Side-chain requirements of a minibinder against a bacterial glycosyltransferase

A surface that mixes charged groups, exposed backbone and hydrophobic patches poses an awkward chemical problem: a binder must cover the nonpolar parts while replacing the water it strips from the polar ones. The target here, a glycosyltransferase from Pseudomonadota, presented such a surface to a 68-residue minibinder. All structures and binding outcomes described below were computed predictions, and none was measured experimentally.

Target sequence, possibly a single domain of the enzyme: MTEIIPDGLLSVVIPNYNYARFVSESIASIADQTYGPIELIVVDDASTDNSVEVIRAALDAAADRLFSTKLIALPDNVGKLGALNRAMPHARGHYFVIHDSDDLLSPGYAERTIAELEAARANDPAIAIVYSDCMLISQTGEVIDRGKSATFDPALIERYSFIPEPAMCLAAPVMETAPYDETIRKGTKHHKWKRIIANGWKGLHIPEPLFSYRMHDGNLSGIGKRVIAEVERGEGGERILSGYWPLQTTER

Starting binder: MTKKEKIKKLFARFYRVAEKHGLLAEGFLNKQFLSVLRLFQNYLMEKFGISEEEIKKIFREFLRENFG

Modelled complex:
Amino acid sequence: MTEIIPDGLLSVVIPNYNYARFVSESIASIADQTYGPIELIVVDDASTDNSVEVIRAALDAAADRLFSTKLIALPDNVGKLGALNRAMPHARGHYFVIHDSDDLLSPGYAERTIAELEAARANDPAIAIVYSDCMLISQTGEVIDRGKSATFDPALIERYSFIPEPAMCLAAPVMETAPYDETIRKGTKHHKWKRIIANGWKGLHIPEPLFSYRMHDGNLSGIGKRVIAEVERGEGGERILSGYWPLQTTER
Amino acid sequence: MTKKEKIKKLFARFYRVAEKHGLLAEGFLNKQFLSVLRLFQNYLMEKFGISEEEIKKIFREFLRENFG
């Protein structure tokens, strides 16, 4: 045998587009996991900032703490699902996580979520996804609030997206749903989760904040002022909303 | 209409406008939606002269009344 894949290998894929200012911390949070072995695959979706240089340096700095590292620098922008389609065939792990380039995993994320996944599977082998709550952090890393998800309910997923990325997965159930339809540009997380669940797989919620979700101006893209102006003009309705379950951002 | 009733009415409009712009597509952990929601809450705090604690309380009541 010319290559040996360790038992329990976790594959982490980071899709990146124009997040040079955040991606090195994202990579560092993978390298700082208490769990190993980990392989890290970063796919850059033809960024126009200095992302590729930043990623290459961060992967070099992390290399001695990881089983392997890989940078896939795409020549053209193909969107998040397209970038994932190019990265996922390189993933060799038993476990699999997609980790956004502007977010952070807590140091114990992989250890805790893999342990919960294995314990749950001893009783229900259809469980393939473990997801958690998050801390909401500012663009400089200060904690602002907590984001809460919901207890797993396959009927609820038909109407609402409640599973975040990241979520700890068995790799095989995820790979069964690849390649994704690259024409999908909105609801990409929900699209992926619905496909896995439609194949009979289940999730498990840990009601603890095990990752940090970064809030920054890139999330707004000017849309916030537009929304406020439209509300002020009396647009929208006063009707009760249906089909959506908003994130609860506070306990109190 | 009371101040609280006005604010809840504005949250309902906010959700409808946000839906129009596709901000609700990713559900619970949509970064863009959360950023816009926080910006909107800050706008309401300034407009009505109320605290962050008060706006969050009103928002929780709104959610309970409209989503259970």

The binder comprised three helices, with a loop between the first and second. In the starting model, those two helices met the target helix bearing Val227, Ile228 and Val231, while the loop reached target Ser161, Gly187 and Tyr213. Each variant was made from, and compared with, the best design so far, termed the template.

1. Binder Lys31 to Tyr and Ser35 to Ile, both in the second helix, gave a predicted affinity far lower than the template's. Lys31 had formed salt bridges with target Asp100, Asp102 and Asp103, and Ser35 had hydrogen-bonded to target Asn219. The variant could not be placed reliably, so its contacts were unknown. Removing a positive charge from an acidic cluster was a plausible cause, although the two substitutions were not separated. Neither was kept.

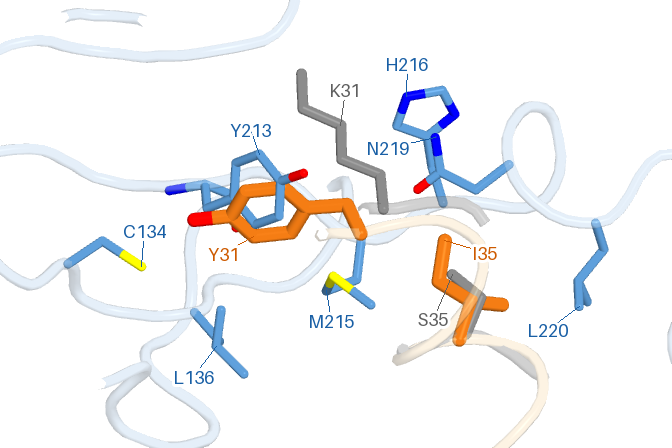
Lys31 to Tyr and Ser35 to Ile, overlaid on the earlier pose near target Tyr213, Asn219 and Leu220, with old side chains gray, new ones orange and target residues blue. Only one of the repeated predictions is pictured each time, with dashes for its possible hydrogen bonds; the text counts only contacts that most of the models share.

2. Glu26 to Ser, in the binder loop, was about equivalent to the template in predicted binding. The glutamate had hydrogen-bonded to the backbone of target Gly187 and Thr188, whereas serine only grazed target Ser161. Those bonds apparently offered little net advantage over a small polar residue in this template. Glu26 remained.

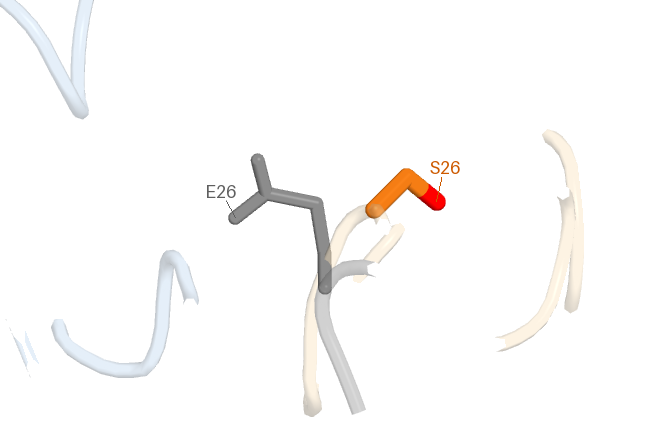
Glu26 to Ser, with the old binder overlaid on the new pose and no target residue near enough to be drawn.

3. For the Phe28 to Pro variant, also altered in the binder loop, the interface was predicted to bind better. Phenylalanine had lain against target Ser149, Phe162, Pro246 and Leu247 and shared a backbone hydrogen bond with Ser161. Proline lacked that bond and touched target Phe162 and Tyr244. The contacts did not readily explain the gain; the proline ring may have restricted the loop to a suitable shape. This variant became the template.

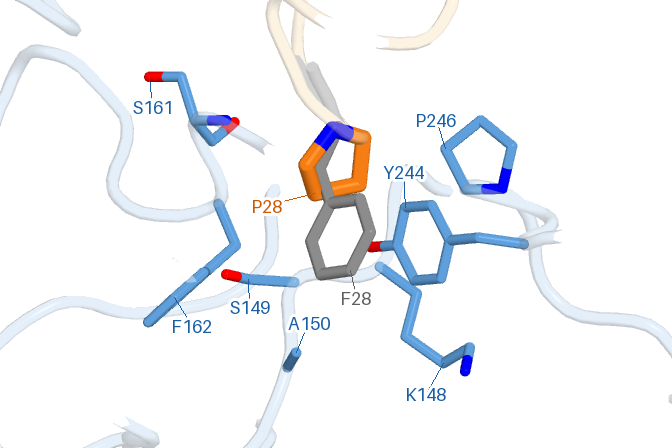
Phe28 to Pro, with target Ser149, Ser161, Phe162, Tyr244 and Pro246.

4. Relative to the template, Lys9 to Gly in the binder's first helix was expected to bind about as well. Lysine had made a salt bridge with target Glu238, and glycine had no lasting contact. Binder Arg13 also left Glu238 for target Glu235 and Gly236. The salt bridge therefore seemed dispensable, or was offset by this rearrangement. The template was unchanged.

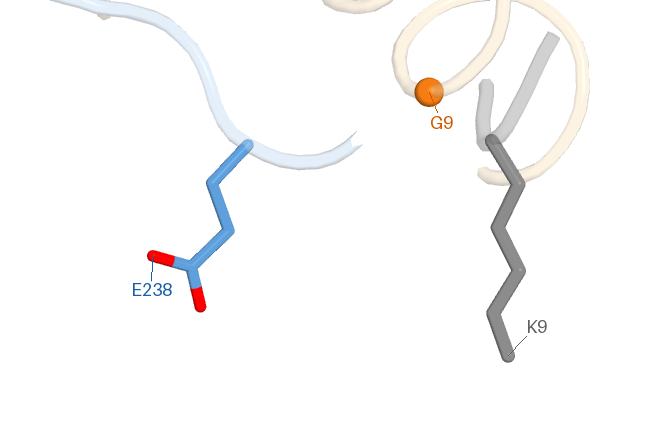
Lys9 to Gly, with target Glu238.

5. With Gly27 to Ala and Leu29 to Asn in the binder loop, computed affinity was lower than the template's. Position 27 lost its backbone hydrogen bond to target Ser161. Leu29 had nestled among target Cys134, Gly147, Lys148, Pro164 and Tyr213; asparagine gave up Cys134, Gly147 and Lys148 while adding hydrogen bonds to target Phe162 and Lys189. Either the lost nonpolar contact or the loss of glycine's backbone freedom could have been responsible. Both substitutions were discarded.

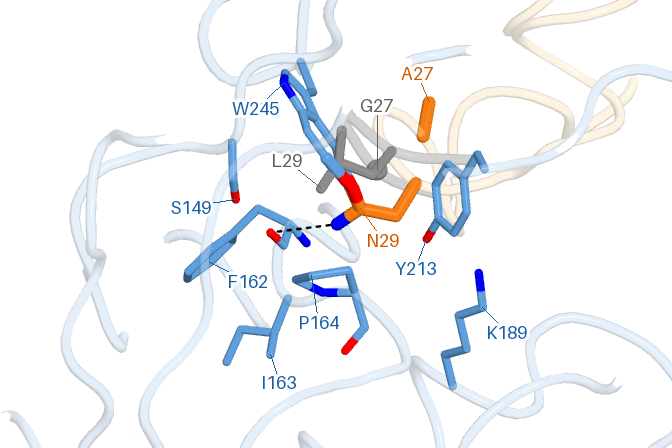
Gly27 to Ala and Leu29 to Asn, with target Phe162, Pro164, Lys189 and Tyr213.

6. Asn30 to Asp in the binder loop, with Leu39 to Glu in the second helix, was stronger than the template in predicted binding. Asn30 had lacked a stable partner, whereas aspartate formed a salt bridge with target Lys189. Position 39 stayed against target Gly224 and exchanged contact with Ile228 for a salt bridge to Lys225. Pairing acids with these lysines presumably outweighed the loss of binder Ser35's bond to target Asn219, though neither substitution could be credited alone. Both were carried forward.

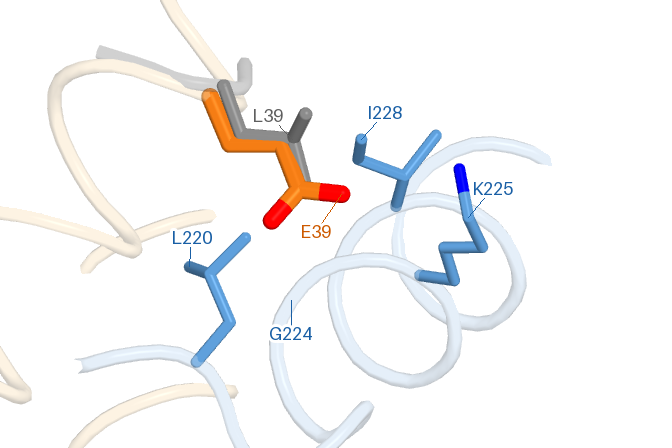
Leu39 to Glu, with target Leu220, Gly224, Lys225 and Ile228.

7. For the binder loop variant Leu23 to Ser, the modelled interface bound worse. Leucine had rested on target Ile223, while serine only brushed Ile223 and Lys186. Binder Ala25 and Gly27 also lost their backbone hydrogen bonds to target Ser161, suggesting that the hydrophobic contact had helped to position the loop. Leu23 was retained.

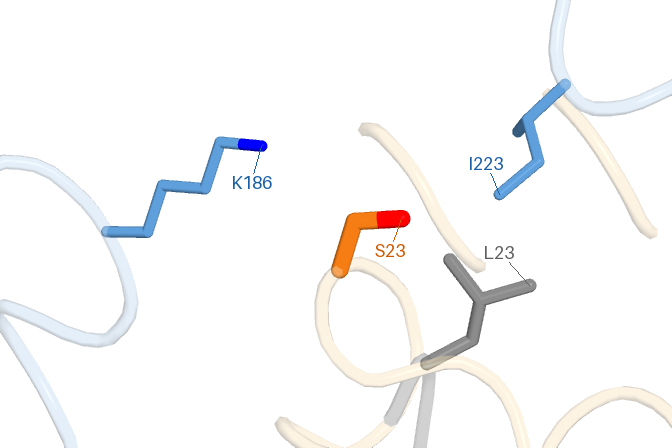
Leu23 to Ser, with the old binder overlaid on the new pose beside target Lys186 and Ile223.

8. Relative to the template, Ala25 to Gln in the binder loop was predicted to bind better. Glutamine preserved alanine's backbone hydrogen bond to target Ser161 and also reached target His190, lying against it and hydrogen-bonding to it. Elsewhere, binder Glu19 gained contact with target Tyr244. The longer amide side chain appeared to add a polar partner without disturbing the backbone pairing. Gln25 entered the template.

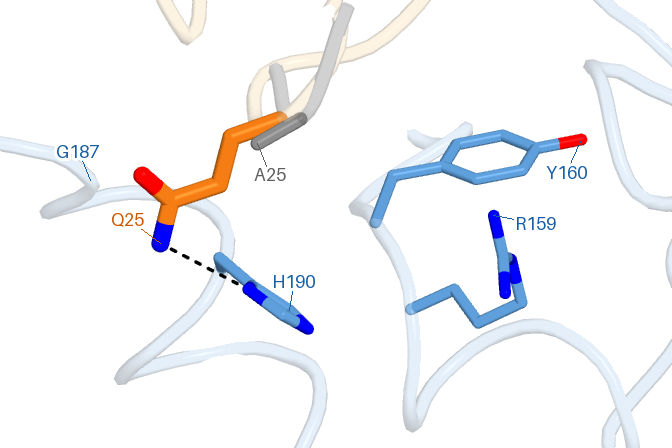
Ala25 to Gln, with target Arg159, Tyr160, Gly187 and His190.

9. Arg16 to Leu, in the binder's first helix, lowered predicted affinity compared with the template. Leucine still touched target Gly236 and Leu241 but could not reproduce arginine's hydrogen bond to the Gly236 backbone, and binder Glu19 parted from target Tyr244. Nonpolar contact alone seemed an inadequate replacement for a hydrogen-bond donor here. Arg16 stayed.

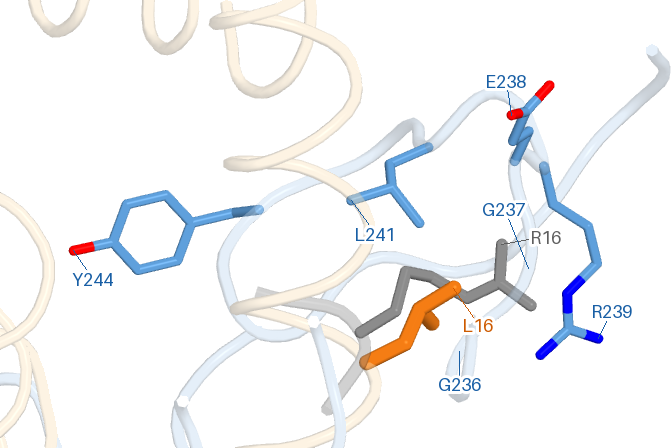
Arg16 to Leu, with target Gly236, Leu241 and Tyr244.

10. Glu26 to Tyr, in the binder loop, was far weaker than the template in computed binding. By this stage the glutamate hydrogen-bonded to the backbone of target Thr188, Lys189 and His190. Tyrosine merely leaned on target Lys186 and Gly187, and binder Gln25 lost its hold on target Ser161 and His190. Since serine had been tolerated earlier, the penalty may have reflected the ring's bulk, a greater reliance on Glu26 in the altered loop, or both. The substitution was rejected.

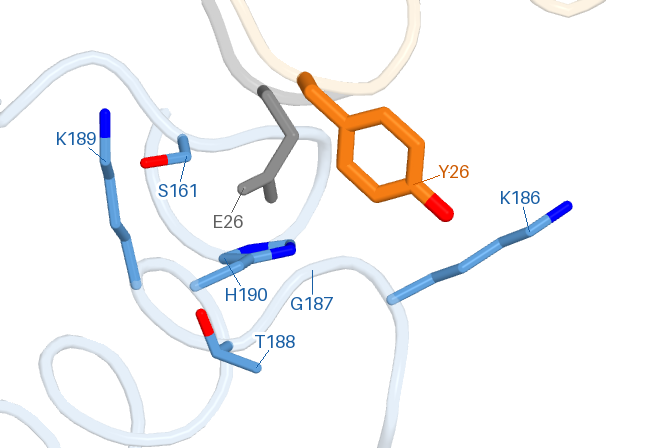
Glu26 to Tyr, with target Ser161 and Lys186 through His190.

11. For the Val17 to Asn variant, in the binder's first helix, predicted binding was essentially unchanged. Valine had contacted target Val227, Glu230, Val231 and Glu235. Asparagine left the valines but hydrogen-bonded to the Glu235 backbone, while binder Lys20 lost its salt bridges to both glutamates. The new bond may have compensated, or the lost contacts may have contributed little. The template kept Val17.

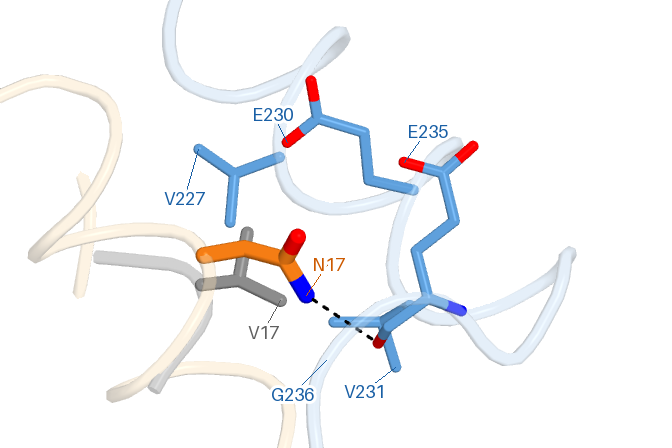
Val17 to Asn, with target Val227, Glu230, Val231 and Glu235.

12. Relative to the template, Gln25 to Glu with Asp30 to Lys, both in the binder loop, was expected to bind far worse. Gln25 had engaged target Ser161 and His190, and Asp30 had paired with target Lys189; no dependable binding geometry emerged for the variant. Repulsion between the new lysine and Lys189 was a reasonable inference, but glutamate at position 25 also added a charge and removed a hydrogen-bond donor. Neither was adopted.

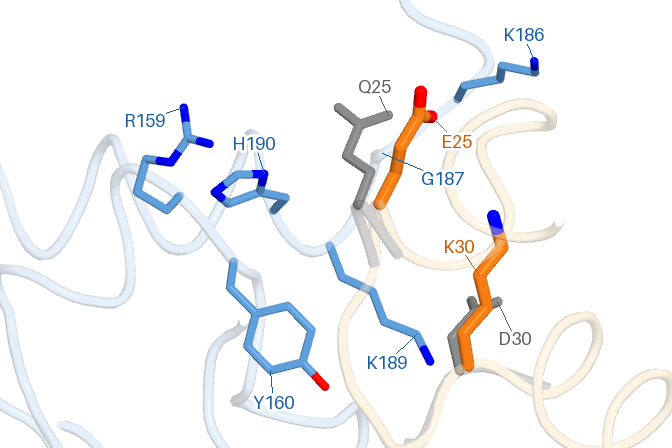
Gln25 to Glu and Asp30 to Lys, with target Arg159, Tyr160, Lys189 and His190.

13. With Val36 to Glu in the binder's second helix and Leu63 to Lys in its third, predicted affinity fell far below the template's. Valine had sat against target Gly224 and Val227, whereas glutamate left Val227 and hydrogen-bonded to target Ser221 and Gly224. Position 63 had no persistent target contact in either form. Burying a carboxylate may have cost more than its bonds repaid, although Lys63 could also have unsettled the binder's own fold. The template stood.

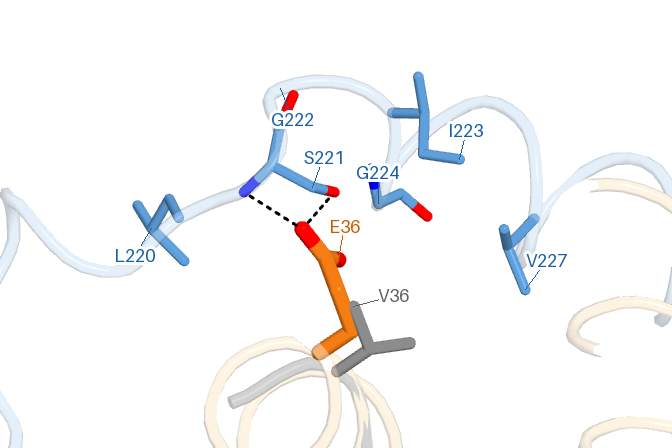
Val36 to Glu, with target Ser221, Gly224 and Val227.

14. Glu26 to Asn, in the binder loop, was weaker than the template in modelled binding. The shorter, neutral side chain touched target Gly187 but lost the hydrogen bonds to the Thr188, Lys189 and His190 backbone. Binder Gln25 kept its contacts, which might explain a milder penalty than tyrosine's. Glutamate's bonds thus seemed to matter in this template, in which serine was not retested. Glu26 was kept.

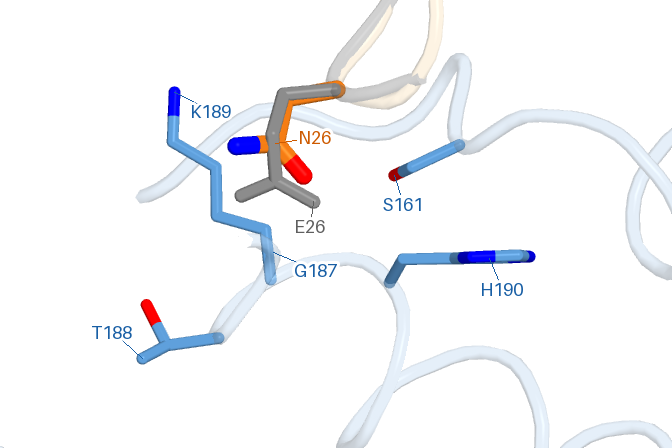
Glu26 to Asn, with target Ser161 and Gly187 through His190.

15. For the variant combining Pro28 to Met and Asp30 to Phe in the binder loop, the interface was predicted to bind far worse. Proline had by now rested on target Trp245 and Leu247, whereas methionine met Pro246. Phenylalanine forfeited the salt bridge to target Lys189 and scarcely reached Tyr213. Binder Gln25 and Glu26 also lost hydrogen bonds, suggesting a wider disturbance of the loop that could not be assigned to either substitution. Both were set aside.

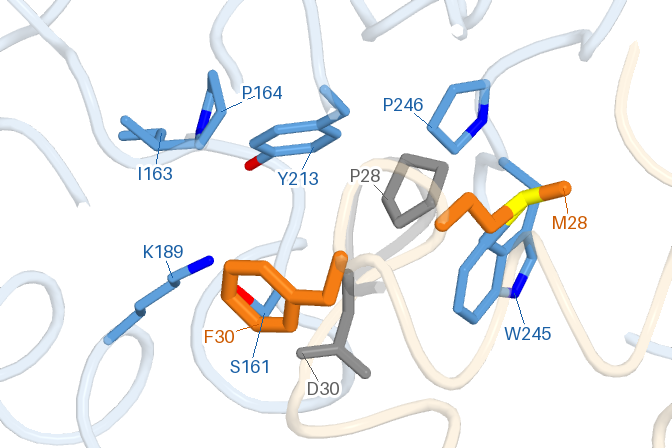
Pro28 to Met and Asp30 to Phe, with target Lys189, Tyr213, Trp245 and Pro246.

The best design was variant 8, which carried Ala25 to Gln, Phe28 to Pro, Asn30 to Asp and Leu39 to Glu. It was predicted to bind far better than the starting binder, and its interface was modelled with confidence.

Final binder: MTKKEKIKKLFARFYRVAEKHGLLQEGPLDKQFLSVLREFQNYLMEKFGISEEEIKKIFREFLRENFG

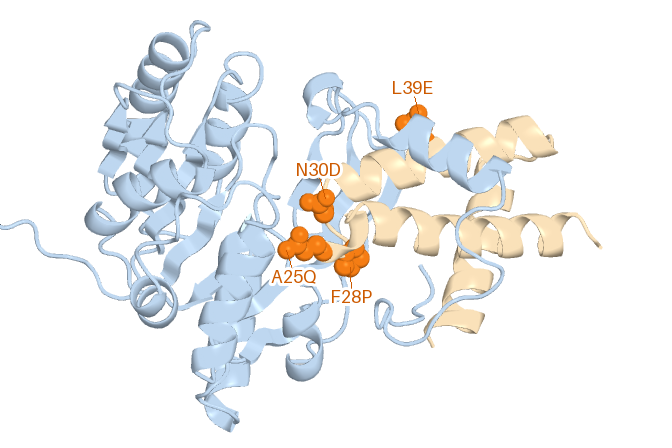
The whole final complex, with the target pale blue, the binder pale orange and the side chains that differ from the start as orange spheres.

Taken together, the predictions favored a binder loop fitted closely to the target's polar groups. They preferred glutamine at position 25 for target His190 and, in the later templates, glutamate at 26 for the target backbone from Thr188 to His190. Hydrophobic leucine at 23, against target Ile223, and rigid proline at 28 appeared to support this arrangement. Glycine at 27, leucine at 29 and an acid at 30 facing target Lys189 were also favored, though only on the evidence of paired substitutions.

On the binder helices, the predictions favored a hydrogen-bond donor such as arginine at 16 for target Gly236. Paired substitutions further pointed to a positive charge at 31 for target Asp102 and Asp103, and a small hydrophobic residue at 36 for target Val227. The case for glutamate at 39 was less secure, since its salt bridge was absent from the final model, and positions 9 and 17 tolerated the replacements tried. The changes to avoid, according to these models, were aromatic bulk at 26, loss or reversal of the charges at 30 and 31, and polar side chains at the hydrophobic positions 23, 29 and 36, even where they brought new hydrogen bonds.